# Side-chain replacements in an antibody Fv against a Rothia LytTR-type protein

The target is an HTH LytTR-type domain-containing protein from Rothia.

Target sequence, possibly a single domain: MKFTLTLDRKFQETRVDVTAPQLTAEIEELQNYLASKSLVPLLAHTKGNAVPLDLKQTLRFYTSDKNVYAHTTHGILQIKLRMKELETRLHTSFIRINQGELINIHWVERFDVSLSTTIGVVLKDGTRCFVSRRSLARVKQALGL

Starting Fv: VH: QVQLVQSGAELKKPGSSVKVSCKASGYTFINYVMNWVKQAPGQGLEWIGRIVPLFDDTHYNQDFKDKATLTVDKSTNTAYMELSSLRSEDTAVYYCARIWDLSLGDWGQGTLVTVSS VL: DIQMTQSPSTLSASVGDRVTITCKASENILTVLSWYQQKPGKAPKLLIYGASTLRTGVPSRFSGSGSGTDFTLTISSLQPDDFATYYCGQYFEGDITFGQGTKVEVK

Co-folded model of the target and the binder:
């Protein structure tokens, strides 16, 4: 695969054009990676403001009192999407571990596999979560457990 | 064993600056948010700001944005807070504190900074 | 800015008493509230996080409750080691803010 970089101040946005004789697994992986960089940012809400959510600083999403929240390095922000919609938009590094939580695998300190009935999760800020029985196979497959 | 060991007490003159250190051990330093807290004599706790070492990303209490500068040295697992243009009201004990489940779980022993004319 | 108001400011109690300290947030903070204990000349110590979860090593006589705006720290039977100043703190949004403190002192 050849790479060419063209920089000019006339360009208003970054574009990626892929030319190939046929679709390959490498191209599909590239498409999936670029799609995870949504053109419409995920918005988070605080005190009547809507701001782009910094996903790299988001440890997990969780539900409380029928609302969805982002647990970030800077505190809690409300998300105006349902958990299922979030899961669809966040396919790359976020994994559903139970009915009400999505974790960012990059913020996992360790998995506690000593439990006989489930897997514990410890996040890098000390937060503890548990994988539901229903999610166990999916989580094991996604992380090679 | 998480340990946060701060630098020793400082006696400073008005208008000078001071850099307080907080050396971390017992955990992966780059992965955890570090916070700083002020406690003036006989007063309560006042949050100064935080730094996310992984990204060098800082966030300050508005009251301290022109007073405090937070940095880290990833090679020595040390967080720093620099206070500039010191005044008598900057006399306080200053704490570093590591994140724990959206709280301040592990605290340094504190550094007394005294500003006197 | 989320303001935290503690009550009372000072509390006189005897060993064995049940002690209750309240903390009120100016806005809904869900359960993102912590309780700290501080003794003179010492750093604060985290007792409770998530409104009701005891930090490892904290005696079971301490308990926390509440959600939203109203929170309570309870010491079921005060011990000599519990005479200290107690602070609530929130980490719900941006800036961390603390209550003004509650000093628990010998009656």
């Amino acid at each position: 695969m050849k790479f060419t970089l063209t920089l000019d101040r006339k360009f208003q946005e970054t574009r990626v054009d892929v030319t190939a004789p046929q679709l390959t697994a490498e191209i599909e992986e590239l498409q999936n990676y670029l799609a995870s960089k949504s053109l419409v940012p995920l918005l988070a809400h605080t005190k009547g403001n809507a701001v782009p959510l910094d996903l790299k600083q988001t440890l997990r999403f969780y539900t409380s009192d029928k609302n969805v929240y982002a647990h970030t390095t800077h505190g809690i922000l409300q998300i105006k999407l349902r958990m299922k919609e979030l899961e669809t938009r966040l396919h790359t590094s976020f994994i559903r571990i139970n009915q009400g939580e999505l974790i960012n695998i990059h913020w996992v300190e360790r998995f506690d596999v000593s439990l006989s009935t489930t897997i514990g999760v410890v996040l890098k800020d000390g937060t503890r979560c548990f994988v539901s029985r229903r999610s166990l196979a999916r989580v094991k497959q996604a992380l090679g457990l | 064993q998480v340990q946060l060991v701060q630098s020793g007490a400082e006696l400073k003159k008005p208008g000078s600056s001071v850099k307080v250190s907080c050396k971390a051990s017992g955990y992966t330093f780059i992965n955890y948010v570090m916070n700083w807290v002020k406690q003036a004599p006989g007063q309560g706790l006042e949050w100064i700001g935080r730094i996310v070492p992984l990204f060098d990303d800082t966030h300050y209490n508005q009251d301290f944005k022109d007073k405090a500068t937070l940095t880290v040295d990833k090679s020595t697992n040390t967080a720093y807070m620099e206070l500039s243009s010191l005044r008598s009201e900057d006399t306080a004990v200053y704490y570093c504190a590591r994140i724990w489940d959206l709280s301040l779980g592990d605290w340094g022993q504190g550094t007394l900074v005294t500003v006197s004319s | 800015d989320i303001q935290m108001t503690q009550s009372p400011s000072t509390l006189s109690a005897s060993v064995g008493d049940r002690v209750t300290i309240t903390c009120k947030a100016s806005e809904n903070i869900l359960t993102v509230l912590s309780w700290y204990q501080q003794k003179p000349g010492k750093a604060p110590k985290l007792l409770i996080y998530g409104a009701s979860t005891l930090r490892t090593g904290v005696p079971s006589r301490f308990s926390g409750s509440g959600s939203g705006t109203d929170f309570t720290l309870t010491i079921s039977s005060l011990q000599p080691d519990d005479f200290a100043t107690y602070y609530c703190g929130q980490y719900f949004e941006g800036d961390i803010t603390f209550g003004q403190g509650t000093k628990v002192e010998v009656k």

All structures and binding effects described here are computed predictions, not laboratory measurements.

## 1. H:T28S + L:F92Y

With H:T28S + L:F92Y, the binder is predicted to bind far less tightly than the starting design, which remains the current lead. (H: and L: mark the heavy and light chains, each numbered sequentially; target residues have no prefix.)

H:T28 has no steady target contact, while L:F92 rests against I76 and shares a backbone hydrogen bond with it. Tyrosine's added hydroxyl may suit that nonpolar contact poorly, but the candidate cannot be placed reliably, and either replacement could be responsible.

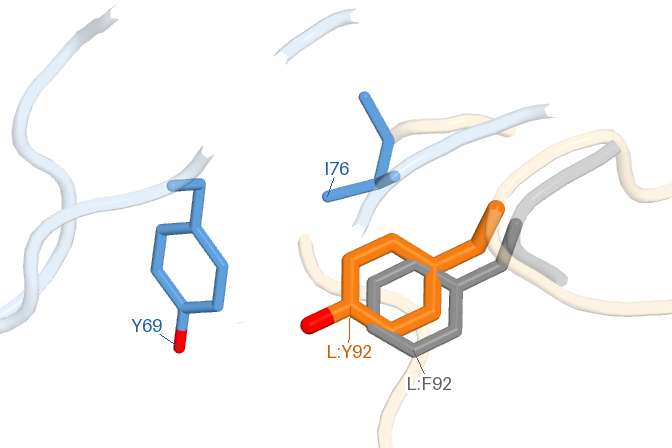
L:F92Y overlaid on the lead's pose near Y69 and I76, with the old side chain gray, the new one orange and target residues blue. Each close-up shows one of several predicted models, with close polar atoms joined by dashes; only those that persist from model to model count as bonds in the text.

## 2. H:R50W + H:L102V

H:R50W + H:L102V appears to impair predicted binding severely. H:R50 lies against H74 and hydrogen-bonds to it, while H:L102 contacts H71, G75 and I76. A rigid tryptophan may miss the hydrogen bond, and the shorter valine may not reach its partners, though no dependable structure tests either idea.

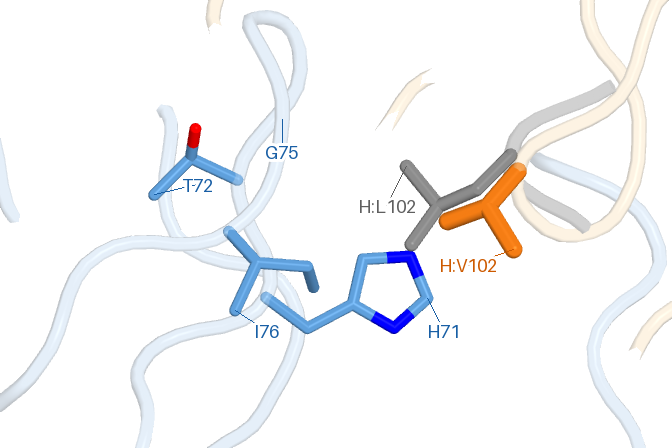
H:L102V overlaid on the lead's pose, with H71, T72, G75 and I76.

## 3. L:V32Y + L:Y91W

The pair L:V32Y + L:Y91W weakens predicted affinity. L:V32 only grazes I76, whereas L:Y91 hydrogen-bonds to the T73 backbone and sits against H74 and G75. The new contacts are uncertain, but both replacements add bulk and tryptophan lacks the hydroxyl, so crowding or a lost bond is plausible.

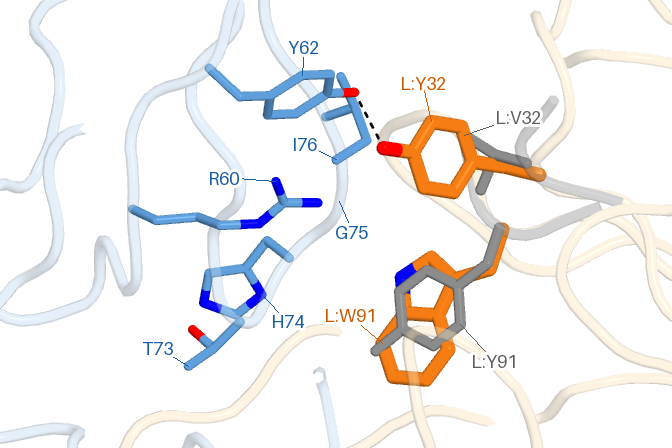
L:V32Y + L:Y91W, with R60, Y62 and T73 through I76.

## 4. H:V33A

Our model estimates that H:V33A diminishes binding. This CDR-H1 valine leans on T73 in a target loop. Alanine's placement is unresolved, but removing two methyl groups probably loosens the fit.

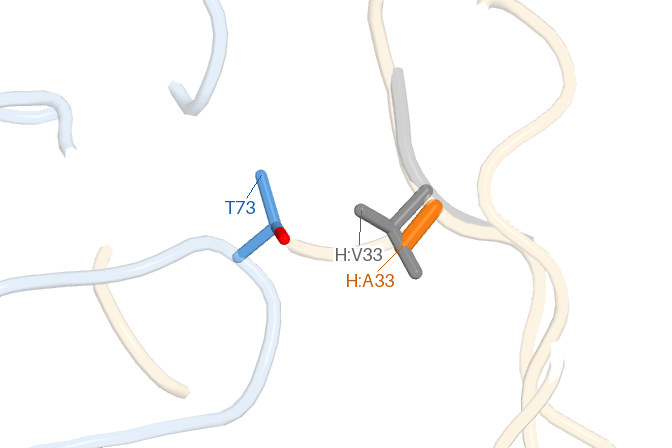
H:V33A beside T73.

## 5. H:F55H

With H:F55H, the modelled binder may well bind far less avidly. In CDR-H2, H:F55 lies against K56 and Q57. Both have polar tips, but their methylene groups offer a nonpolar surface that a smaller, more polar histidine may cover poorly. No reliable pose confirms this.

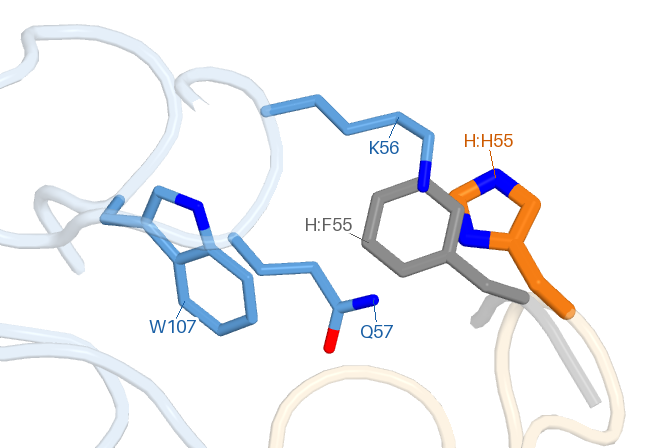
H:F55H overlaid on the lead's pose, with K56, Q57 and W107.

## 6. H:D101F + H:L102V

If H:D101F + H:L102V is made, the binder is expected to bind much worse. In CDR-H3, H:D101 touches and hydrogen-bonds to T127, and pairs backbone to backbone with D125 despite their like charges.

Phenylalanine would remove that repulsion, but its side chain cannot form an ordinary hydrogen bond. The bound arrangement is uncertain, and H:L102V, shared with candidate 2, could also account for the loss.

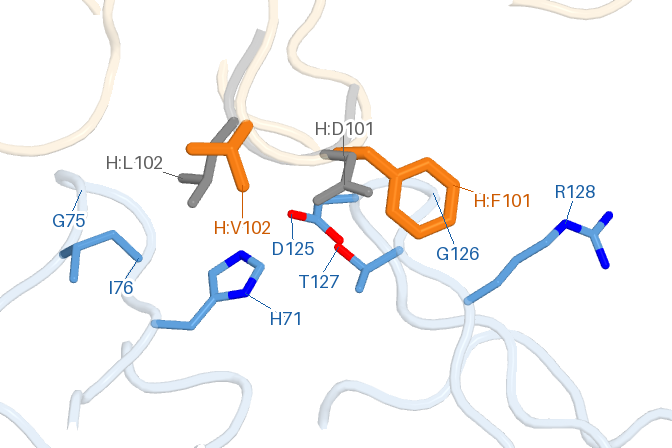
H:D101F + H:L102V overlaid on the lead's pose, with H71, G75, I76 and D125 through R128.

## 7. L:L30P

With L:L30P, the binder appears in the prediction to bind less tightly. L:L30 rests on Y69 in a target strand. Proline has less reach and restricts the backbone, so it may give up this contact or reshape CDR-L1; the structure is too uncertain to say which.

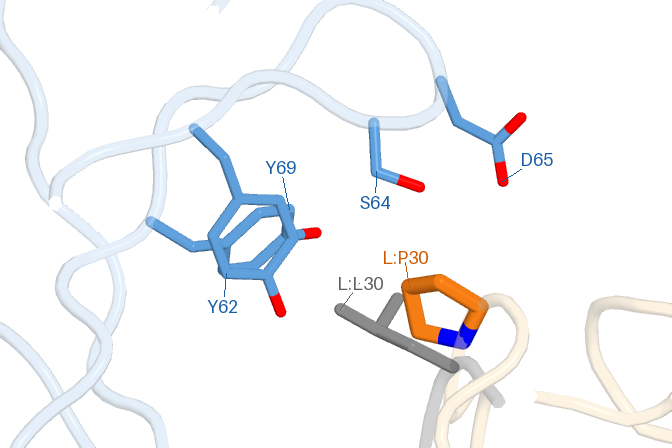
L:L30P, with Y62, S64, D65 and Y69.

## 8. L:Y91R

L:Y91R appears to impair computed binding greatly. A flexible cation replaces the CDR-L3 ring that meets T73, H74 and G75, and no convincing pose emerges. Together with candidate 3, this suggests that the target loop suits tyrosine's particular size and hydroxyl.

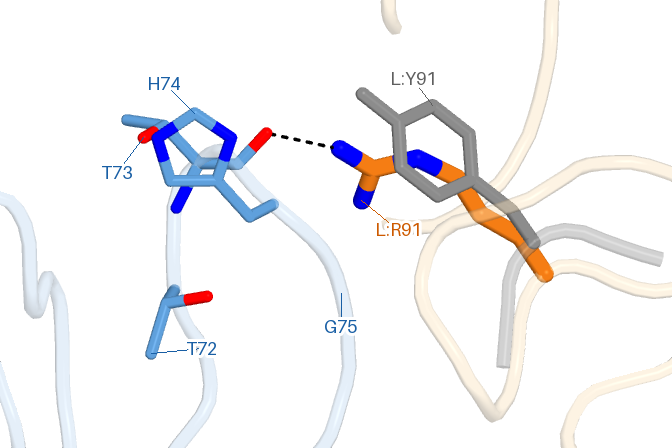
L:Y91R beside T72, T73, H74 and G75.

## 9. H:N31F + L:G94L

The pair H:N31F + L:G94L sharply weakens predicted affinity. H:N31 touches K124, and L:G94 shares a backbone hydrogen bond with H74. Phenylalanine may crowd the lysine, or leucine may disturb a backbone shape that glycine allows. Neither replacement is tested alone, and their contacts are unresolved.

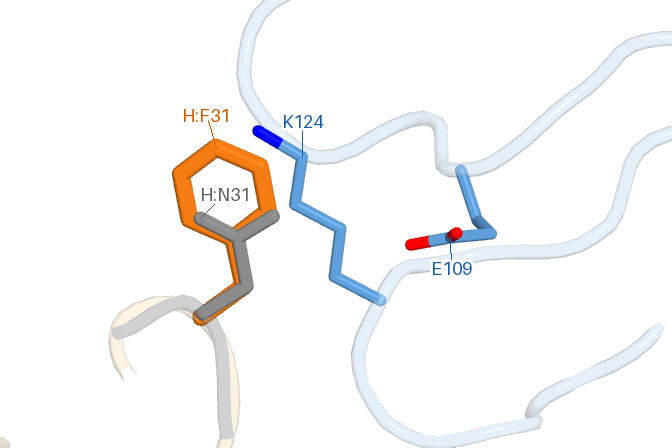
H:N31F overlaid on the lead's pose, with E109 and K124.

## 10. L:F92Q + L:E93P

Our model estimates that L:F92Q + L:E93P greatly diminishes binding. In the current lead, L:F92 covers I76 and L:E93 hydrogen-bonds to T46. Glutamine is a poorer partner for isoleucine, while proline removes the carboxylate and may bend CDR-L3. Without a trustworthy pose, both explanations remain open.

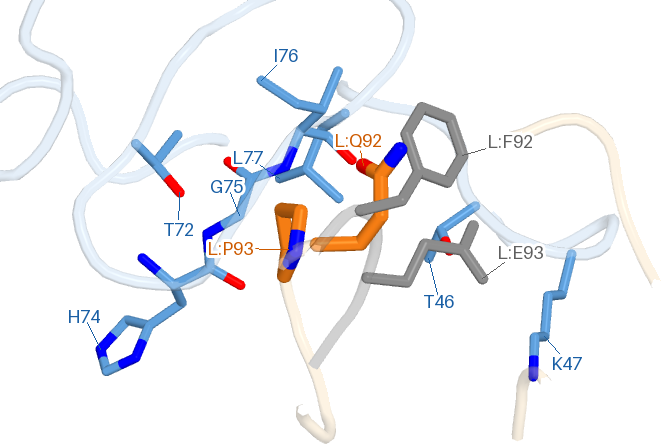
L:F92Q + L:E93P overlaid on the lead's pose, with target residues including T46, K47, H74 and I76.

## 11. L:T31N + L:E93D

With L:T31N + L:E93D, the modelled binder may well bind far more avidly. This candidate becomes the current lead, and both replacements carry forward.

Neither L:T31 nor L:N31 contacts the target steadily. Where L:E93 hydrogen-bonds to T46, the shorter L:D93 instead lies against K47 and forms a salt bridge with it. Elsewhere, H74 loses its packing with L:Y91 and its backbone bond with L:G94. The new charge pairing may outweigh those losses, although an indirect contribution from L:T31N cannot be excluded.

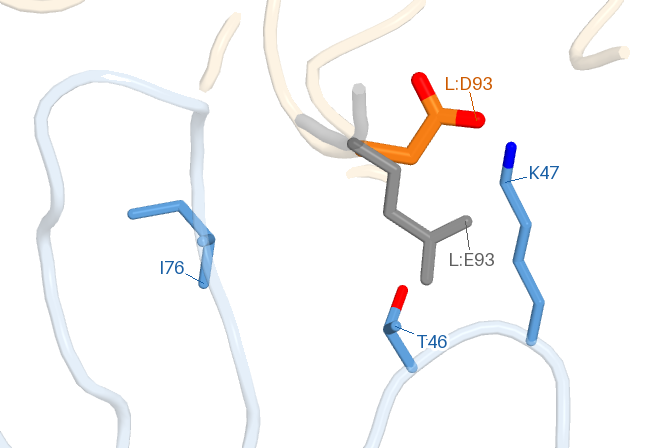
L:E93D, with T46, K47 and I76.

## 12. H:L54R

If H:L54R is made, the binder is expected to bind better, so this replacement joins the current lead. In CDR-H2, H:L54 has no lasting target contact, while the arginine sits near K124. Like charges ordinarily repel, so the contacts do not explain this gain.

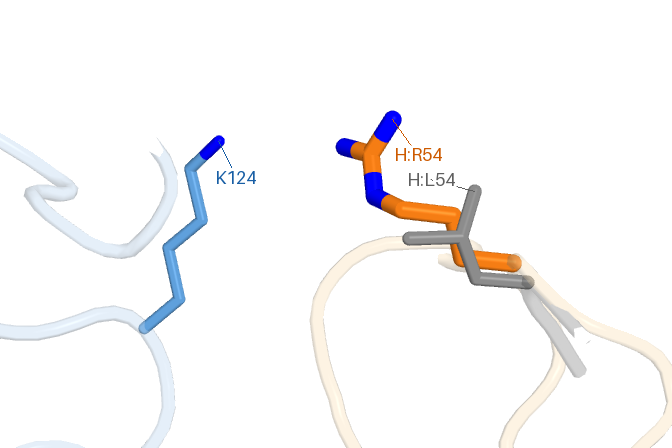
H:L54R beside K124.

## 13. L:D93I

With L:D93I, the binder is predicted to bind far less tightly. Isoleucine cannot keep aspartate's salt bridge with K47, and the candidate has no well-defined placement. This supports a preference for an acid here and fits candidate 10, where proline also removes the charge.

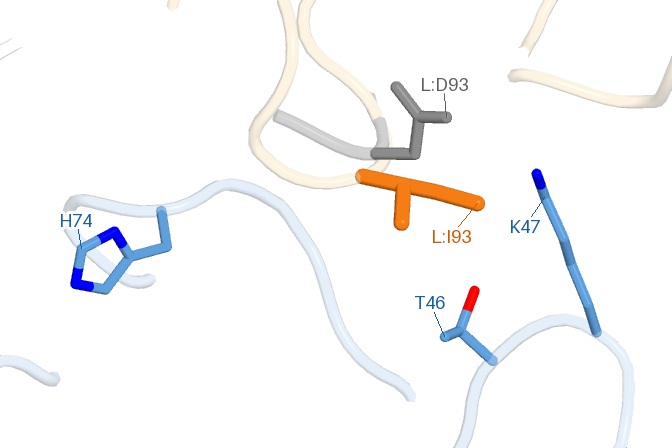
L:D93I, with T46, K47 and H74.

## 14. H:F55T + H:W100Y

H:F55T + H:W100Y appears to impair predicted binding severely. H:F55 covers K56 and Q57, and H:W100 lies over G126, whose lack of a side chain lets a broad ring approach. Both replacements offer less surface, though their contacts are uncertain. Candidate 5 suggests that losing H:F55 could suffice, so the effect of H:W100Y is unknown.

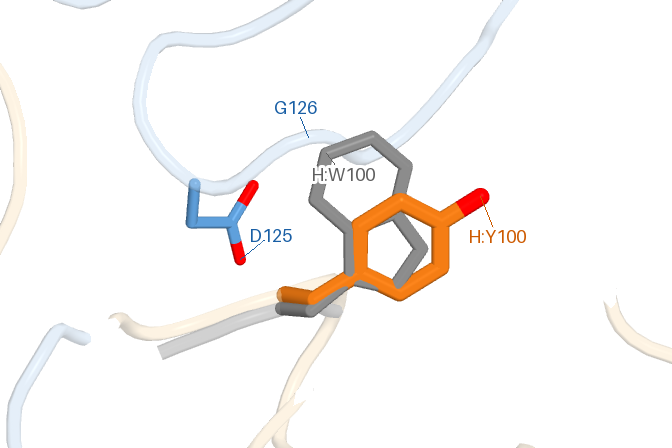
H:W100Y beside D125 and G126.

## What this target wants from a binder

The best design carries H:L54R + L:T31N + L:E93D. It is predicted to bind far better than the start, with moderate confidence in its interface.

Final Fv: VH: QVQLVQSGAELKKPGSSVKVSCKASGYTFINYVMNWVKQAPGQGLEWIGRIVPRFDDTHYNQDFKDKATLTVDKSTNTAYMELSSLRSEDTAVYYCARIWDLSLGDWGQGTLVTVSS VL: DIQMTQSPSTLSASVGDRVTITCKASENILNVLSWYQQKPGKAPKLLIYGASTLRTGVPSRFSGSGSGTDFTLTISSLQPDDFATYYCGQYFDGDITFGQGTKVEVK

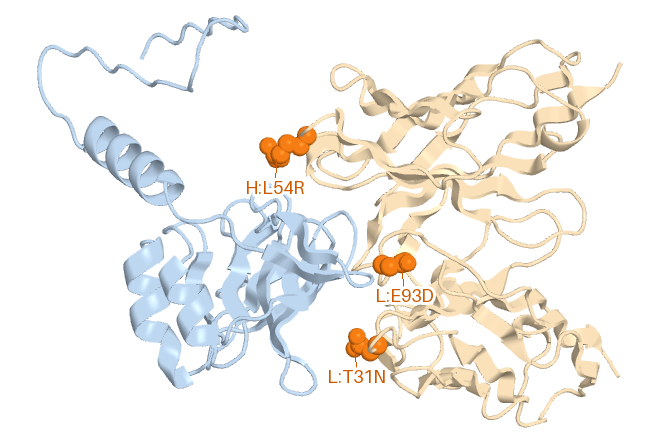
The whole final complex, with the target pale blue, the binder pale orange and the side chains changed from the start as orange spheres.

The predictions favor acidic side chains facing K47, where L:D93 and the unchanged L:D95 form salt bridges in the final complex. Around T73 through I76, they favor keeping the nonpolar packing of H:V33, H:V52, H:L102 and L:F92, alongside hydrogen bonds from H:R50, H:D57 and L:Y91. Nearby, phenylalanine at H:55 suits K56 and Q57, and leucine at L:30 suits Y69.

The stretch from K124 to T127 meets a mixed surface: aromatic H:Y32 and H:W100, aliphatic H:I99, and polar H:N31 and H:D101. Arginine is favored over leucine at H:54, for unclear reasons.

Single replacements argue against shrinking H:V33, putting histidine at H:55, proline at L:30 or arginine at L:91, and making L:D93 nonpolar. Added bulk at H:N31, H:D101, L:V32 or L:G94 also looks unfavorable, but that evidence comes only from paired replacements and is less certain.